Student: The target is a nucleotidyltransferase domain protein from Carboxydothermus: MVPYSEKDIIEQREWLKKRQKRQEEEQKILREEALSKAQEIAEFIREKYGVKDVYLFGSLADENAFFTPISDIDIFIAGKIEGSFFKLVAECVDLAVPFQVHIVLEEDAPASLVEKVYREGKKL

The starting nanobody, numbered sequentially along its chain, is: QVQLVESGGGLVQAGDSLRLACAASGITISNYDMGWFRQAPGKEREYIARINKVIGYPYYADSVKGRYTISRDNAKNTAYLQMNSLKPEDTANYYCAANSKNLGSKDESYYDYWGQGTQVTVSS

The two are predicted to dock like this:
């Protein structure tokens, strides 16, 4: 086993720091793209389904949470919709590509989730 | 090789209507979010409308909502902007753009291809 020199150890640490900074920037870009998609979806829901308020929750609503390529865009719809929820979900799934989306109606949500969304959710 | 060509601009009176067309070659427009932007003299380019490629849902800037209608004809590979109740404030160079990304389409940086523009002048 050949021991690393002090110069080799320093170069490896700098390489790892550079890789970490690149990964952080990629996650920031991904999060910004997901937020833009969430706004597009919210606008669609409000206009086509007659909803006043749409909220973001989950990891995308929390600036300190990781948002990864497999994370959902978590959408909470306040109040009732005009029309079919099944159709709404299908359209939002299509709009969300390449992201995954999770749609929750207030009337179907557990009370604890409703309380958390109104406390910590991000209005879109 | 990709080319977007706007047409239908001109000089009109306040209250008139115009229909702009954006003929595409080198791409199939059904694979793109198509958008319209405008730039008045001395101002930054402004988003005005887009149509989602997947579900075909139109979105509008508040400044034109209710007066403008975006549409597309996939068979003719052409996008359209119907502009009604024109105002002097609508005077601008109008640009068609195509966005291949499945991301929010208000930000002009997401559009890959741009036309050269067509001038619309609305006199009082």
């Amino acid at each position: 086993m050949v021991p690393y020199s002090e110069k080799d150890i320093i170069e490896q640490r700098e390489w790892l720091k550079k890789r970490q900074k690149r990964q952080e920037e990629e996650q920031k870009i991904l999060r910004e793209e997901a937020l833009s998609k969430a706004q597009e979806i919210a606008e669609f829901i409000r206009e086509k389904y007659g909803v006043k308020d749409v909220y973001l929750f989950g990891s995308l609503a929390d600036e300190n949470a990781f948002f990864t390529p497999i994370s959902d865009i978590d959408i909470f719809i306040a109040g009732k919709i005009e029309g079919s929820f099944f159709k709404l979900v299908a359209e939002c799934v299509d709009l969300a590509v390449p992201f995954q989306v999770h749609i929750v109606l207030e009337e179907d949500a557990p009370a604890s989730l409703v309380e958390k969304v109104y406390r910590e959710g991000k209005k879109l | 090789q990709v080319q977007l060509v706007e047409s239908g601009g001109g000089l009109v009176q306040a209250g008139d209507s115009l229909r702009l067309a954006c003929a595409a070659s080198g791409i199939t427009i059904s694979n793109y979010d198509m958008g319209w932007f405008r730039q008045a003299p001395g101002k930054e380019r402004e988003y005005i409308a887009r149509i989602n490629k997947v579900i075909g849902y139109p979105y509008y800037a508040d400044s034109v909502k209710g007066r403008y209608t975006i549409s597309r004809d996939n068979a003719k590979n052409t996008a359209y902007l119907q502009m009604n109740s024109l105002k002097p404030e609508d005077t601008a160079n109008y640009y068609c753009a195509a966005n291949s990304k499945n991301l929010g389409s208000k930000d002009e940086s997401y559009y890959d291809y741009w036309g050269q523009g067509t001038q619309v002048t609305v006199s009082s």

Tutor: All structures and binding changes here are computed predictions, not measurements.

Student: Is predicted binding preserved, improved or reduced following Y57L in the nanobody?

Tutor: Reduced. Y57, in CDR2, packs against the target's F44 and hydrogen-bonds to its E47. Leucine has neither ring nor hydroxyl, which may be why the mutant has no reliable pose. The starting design remains the running best.

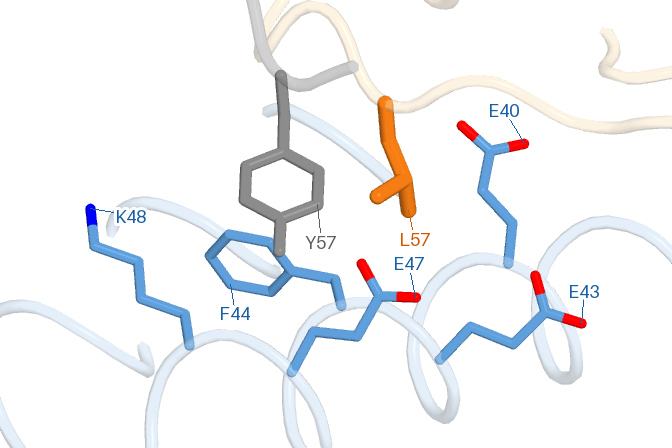
Y57L near target F44, E47 and K48, with the old side chain gray, the new one orange and target residues blue. Dashes in these pictures mark polar contacts in a single prediction; the description keeps to bonds found in a majority of the models.

Student: Would you expect I55L with N102G to loosen the hold on the target?

Tutor: Yes, the modelled hold loosens. I55 in CDR2 rests on the target's F44 and L95, and N102 in CDR3 makes a backbone hydrogen bond to its K37. Leucine branches differently and glycine adds flexibility; either might explain the uncertain placement.

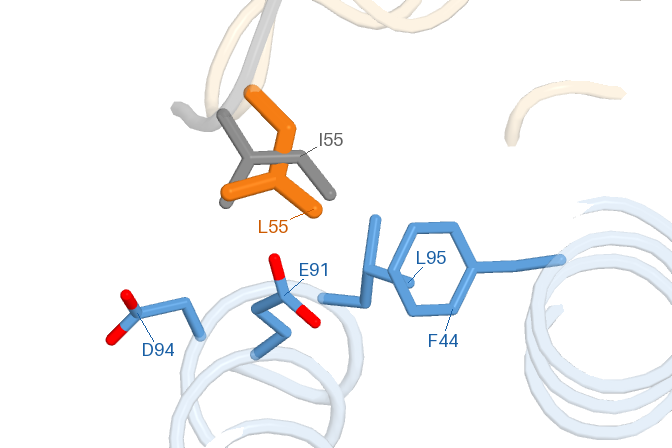
I55L beside target F44 and L95.

Student: Predict the consequence of Y59F for target engagement.

Tutor: Probably stronger engagement. Y59 in CDR2 lies against the target's E40 and E43; phenylalanine keeps both and adds its F44. The binder's R50 gains salt bridges to those glutamates, though Y57 loses its hydrogen bond. A ring without a hydroxyl seems to suit this partly hydrophobic spot. Y59F carries forward.

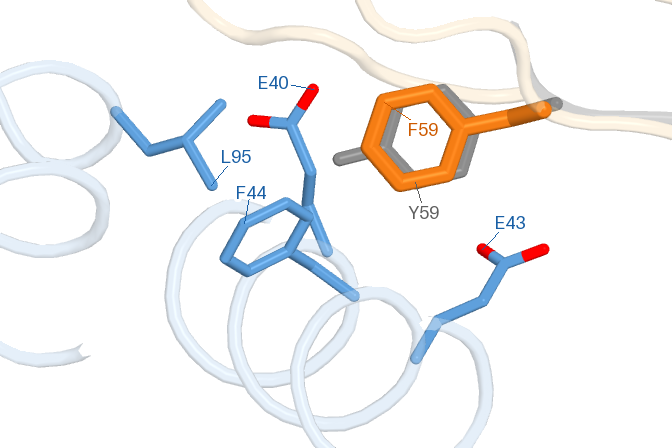
Y59F among target E40, E43 and F44.

Student: Is D33S with F59Y a predicted upgrade over the running best?

Tutor: No, it's a large downgrade, with no dependable pose. Serine removes the CDR1 charge near the target's E40, which should ease repulsion, but tyrosine undoes the previous gain. That reversal may not explain the whole drop, since the starting design docks with Y59.

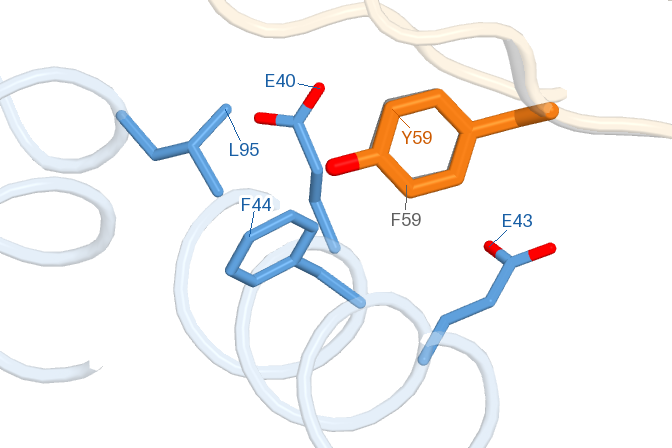
F59Y overlaid on the earlier pose, near target E40, E43 and F44.

Student: Is N52M with G104Q expected to gain affinity?

Tutor: No, predicted affinity falls sharply. N52 in CDR2 sits against the target's L95, while G104 in CDR3 only grazes its K37 and E40. Both replacements are larger and might crowd the interface, but no trustworthy pose emerges to show it.

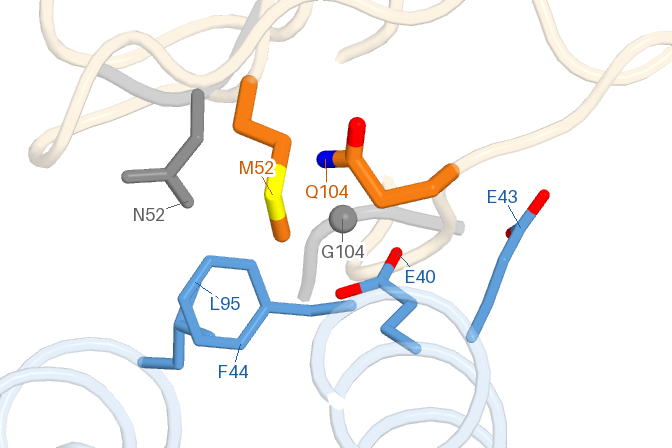
N52M and G104Q, with target E40, F44 and L95.

Student: Does modelled binding hold, improve or decline with R50K and S105H?

Tutor: It improves. In CDR2, K50 keeps arginine's salt bridge to the target's E40 but drops the one to E43, which the framework's K65 picks up. In CDR3, serine hardly reaches the target's S36, whereas H105 packs against its E40. Y57 also regains its hydrogen bond, and the binder's L103 meets the target's P98. The gain may come from this wider contact, and both substitutions stay.

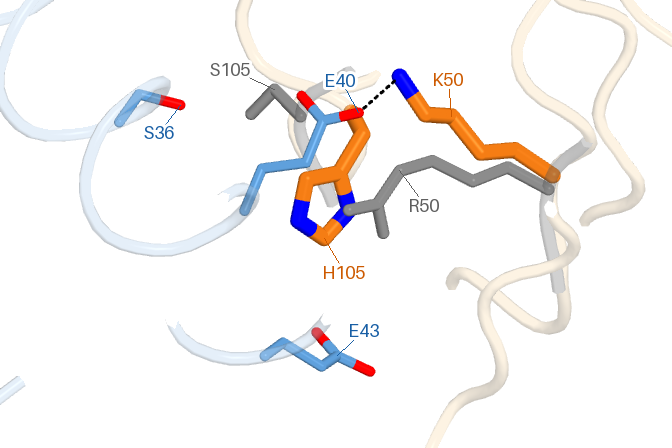
R50K and S105H near target S36, E40 and E43.

Student: Would you expect N52L with Y110F to weaken the grip?

Tutor: Yes, the predicted grip is far weaker, and the pose is uncertain. N52 contacts the target's L95, and Y110 in CDR3 lies on its E33. Both substitutions remove polar groups near target glutamates, a plausible cost, though I can't separate them.

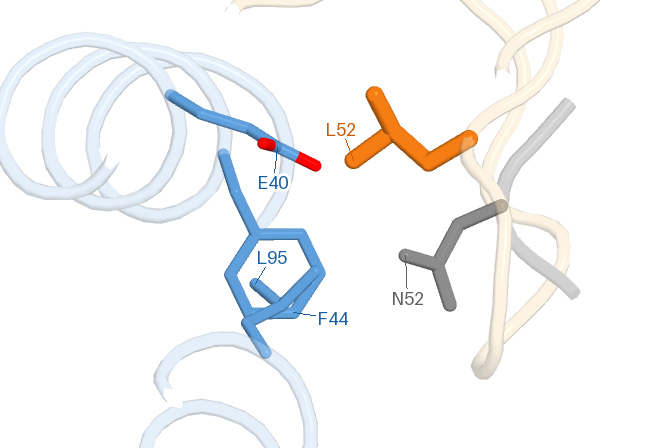
N52L near target E40, F44 and L95.

Student: What do you predict for engagement with F59W and L103I?

Tutor: Probably much weaker engagement, with no convincing pose. F59 fits against the target's E40, E43 and F44, and L103 in CDR3 against its P98 and F99. Tryptophan may be too bulky, or isoleucine may branch too near the backbone.

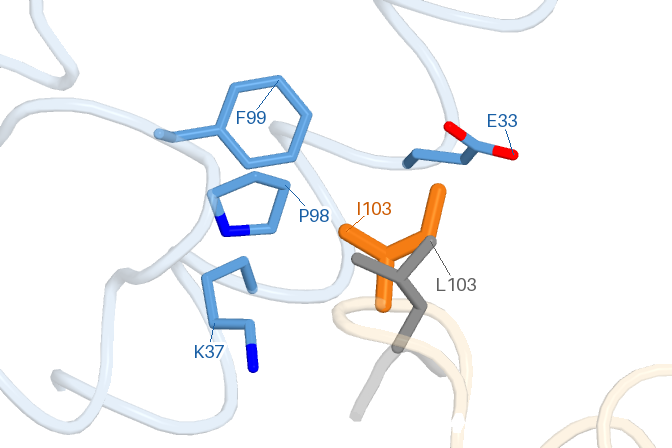
L103I overlaid on the earlier pose, near target P98 and F99.

Student: Are V54D and K106S together an upgrade for predicted binding?

Tutor: No, a steep downgrade, and the binder can't be placed reliably. V54 in CDR2 touches the target's D94, so aspartate would put like charges together. Serine also removes a positive charge from CDR3, where K106 just brushes the target's E43. Both plausibly work against this acidic surface.

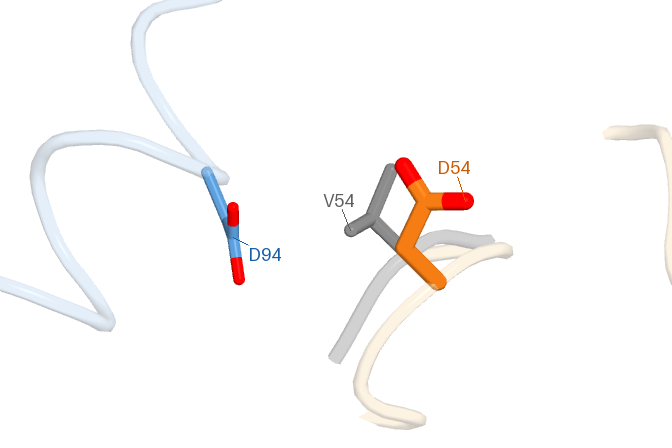
V54D overlaid on the earlier pose, beside target D94.

Student: Does I55T with F59W raise the computed affinity?

Tutor: No, it lowers it greatly, leaving no clear pose. Threonine is smaller and more polar than the isoleucine covering the target's F44 and L95, while tryptophan enlarges the other residue meeting F44. Either could disturb that hydrophobic patch.

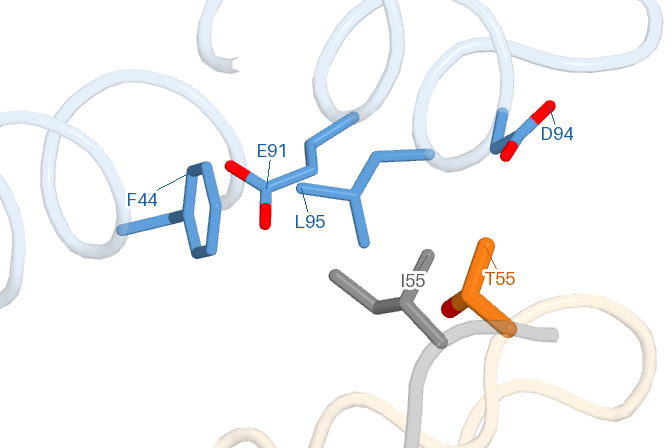
I55T beside target F44 and L95.

Student: Is predicted binding preserved, improved or reduced after N52P with F59Y?

Tutor: Greatly reduced, without a settled pose. Proline replaces the asparagine on the target's L95 and could distort CDR2. Tyrosine restores the hydroxyl near the target's F44, already less favored on its own.

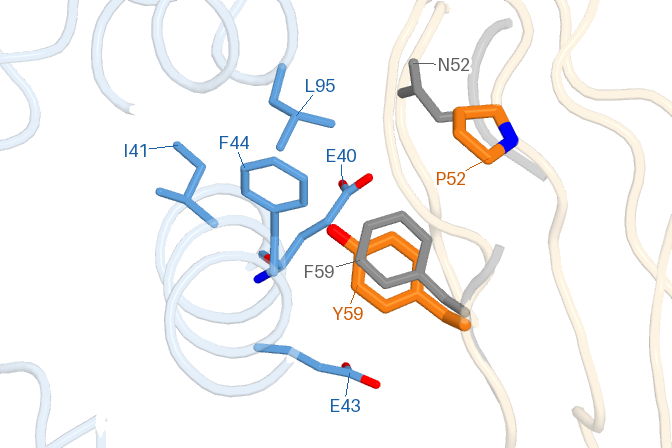
F59Y and N52P overlaid on the earlier pose, near target E40, F44 and L95.

Student: Would you expect Y57F with H105K to loosen the hold?

Tutor: No, the modelled hold is about the same. F57 still lies on the target's F44 and K48, and packs against E47 instead of hydrogen-bonding to it. K105 trades the target's E40 for packing and a backbone hydrogen bond at S36. The binder's K106 gains a salt bridge to E43, while L103 leaves P98. These exchanges seem to cancel, and neither substitution is kept.

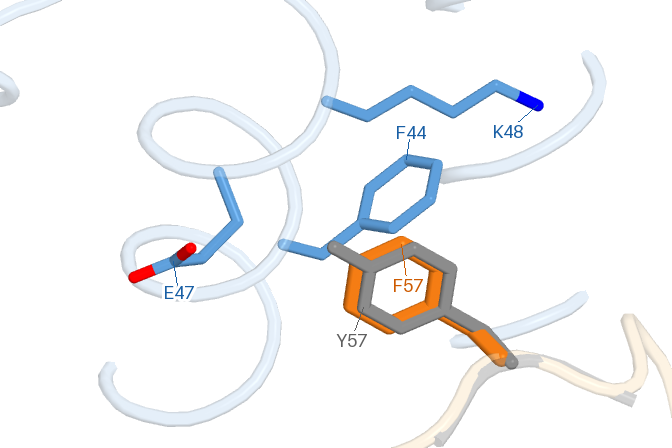
Y57F beside target F44, E47 and K48.

Student: Predict what I55V alone does to engagement.

Tutor: Probably far weaker engagement. Valine keeps the contact with the target's L95 but no longer reaches its F44. Only one carbon is removed, so spanning both hydrophobic residues appears to matter greatly.

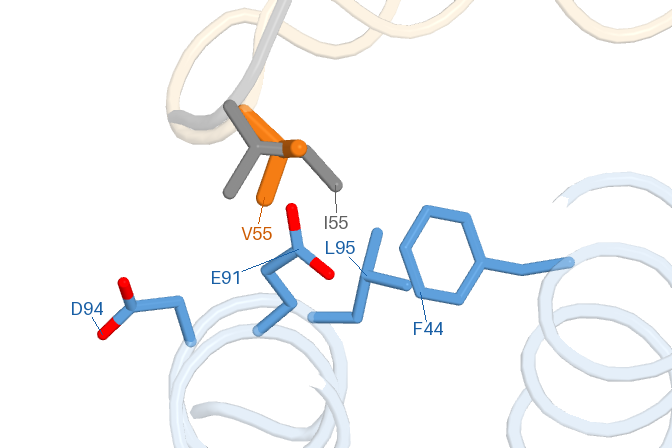
I55V near target F44 and L95.

Student: Is N52Y with I55V a predicted upgrade over the running best?

Tutor: No, it's a major downgrade, with no credible pose. Tyrosine puts a large ring where asparagine meets the target's L95. Valine alone is already very costly, so all I can say of tyrosine is that it offers no rescue.

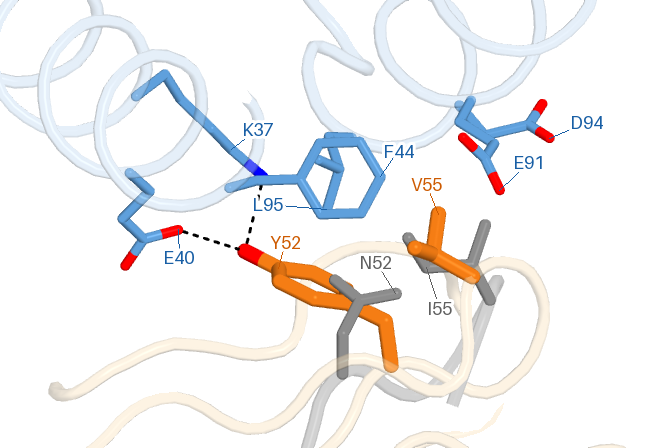
I55V and N52Y near target E40, F44 and L95.

Student: Is V54H with Y57F expected to gain affinity?

Tutor: Yes, predicted affinity improves. H54 packs on the target's D94 as valine does, while F57 keeps its F44 but loses E47 and K48. Histidine may be a better polar neighbor for aspartate, but the contacts don't explain the gain. Both substitutions join the running best.

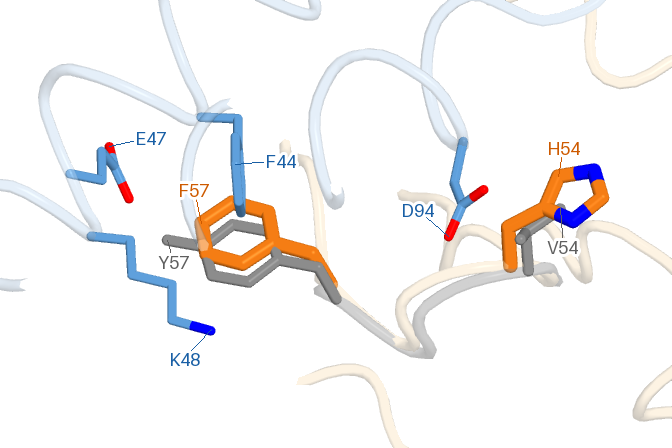
Y57F and V54H, with target F44, E47, K48 and D94.

Student: Is modelled binding kept, improved or reduced by K50D with N102W?

Tutor: Heavily reduced, and the placement is unreliable. K50, though near the target's positive K37, forms a salt bridge with its E40, which aspartate would likely repel. N102 hydrogen-bonds to the target's K37 and the backbone of its L95 and V97, where tryptophan may not fit.

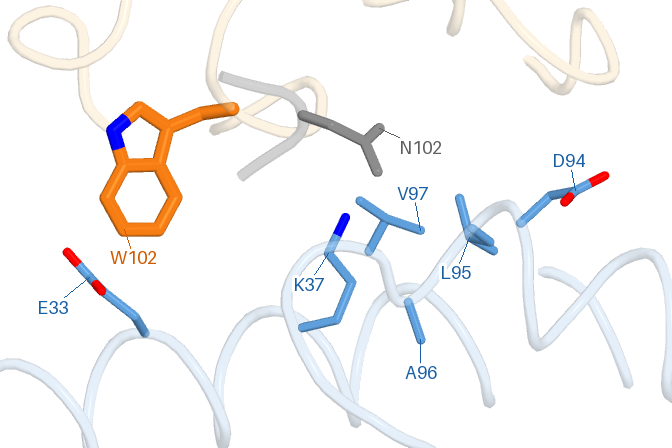
N102W overlaid on the earlier pose, near target K37, L95 and V97.

Student: Would you expect K50R with F59A to slacken the hold?

Tutor: Yes, the predicted hold is much looser, with no firm pose. Alanine removes a ring that now touches the target's E40, E43, F44 and L95. Arginine keeps the positive charge and appears in earlier docked designs, so I suspect the missing ring, though this mutant doesn't isolate it.

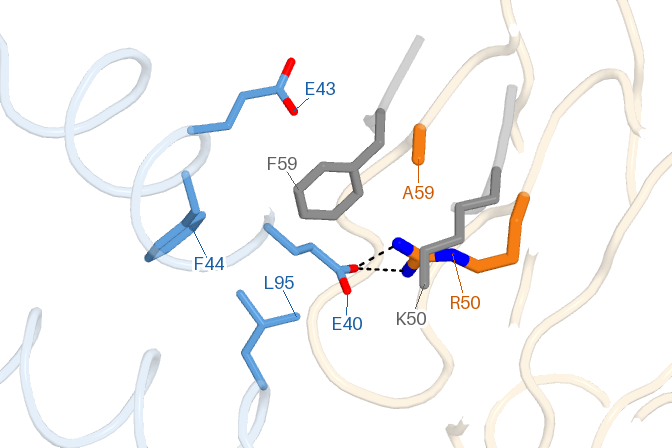
F59A and K50R near target E40, E43, F44 and L95.

Student: What is your prediction for engagement with G56N and N102G?

Tutor: Probably stronger engagement. Position 56 in CDR2 makes no consistent target contact with either residue. G102 keeps the backbone hydrogen bond to the target's K37 but gives up those to L95 and V97. The binder's N52 now hydrogen-bonds to E40 and H54 reaches V97, although D33 comes close to E40's like charge. The binder's F59 loses L95, K65 loses E43 and L103 loses P98. The loops may be settling differently, but the contacts give no clear cause. N102G also appears in a weaker mutant, with I55L, so its context seems to matter. Both substitutions are kept.

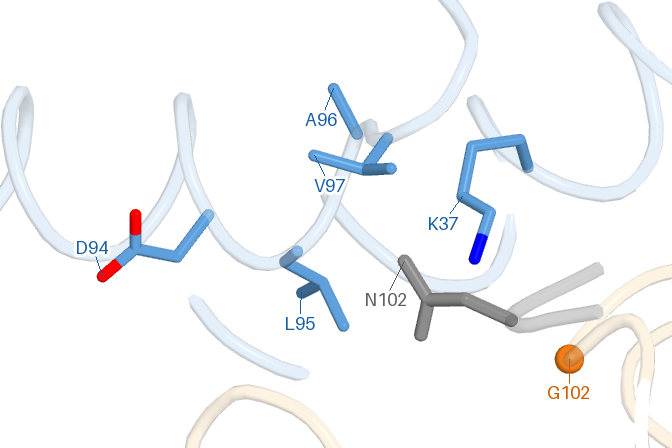
N102G near target K37, L95 and V97.

Student: Which design is best overall?

Tutor: That last mutant, carrying R50K, V54H, G56N, Y57F, Y59F, N102G and S105H. It is predicted to bind far better than the start, with a confidently modelled interface: QVQLVESGGGLVQAGDSLRLACAASGITISNYDMGWFRQAPGKEREYIAKINKHINFPFYADSVKGRYTISRDNAKNTAYLQMNSLKPEDTANYYCAANSKGLGHKDESYYDYWGQGTQVTVSS

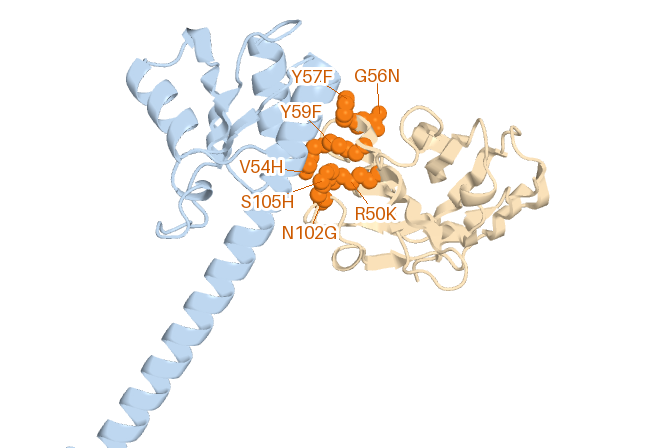
The final complex, with the target pale blue, the binder pale orange and side chains that differ from the start as orange spheres.

Student: What does this target want from a binder?

Tutor: The predictions favor hydrophobic CDR2 side chains over the target's F44 and L95: isoleucine at 55, an aromatic ring at 57 and phenylalanine at 59. Single substitutions support these choices most directly.

Around that patch, they favor positive or polar partners for the target's acids: K50 and N52 for E40, H54 for D94, K65 for E47, H105 and K106 for E43, and Y110 for E33. In CDR3, G102 and G104 supply backbone hydrogen bonds to the target's K37 and S36.

They disfavor shortening 55, removing the ring at 57 or restoring the hydroxyl at 59. On evidence from paired substitutions only, they also argue against replacing N52, putting tryptophan at 59 or 102, alanine at 59, or aspartate at 50 or 54.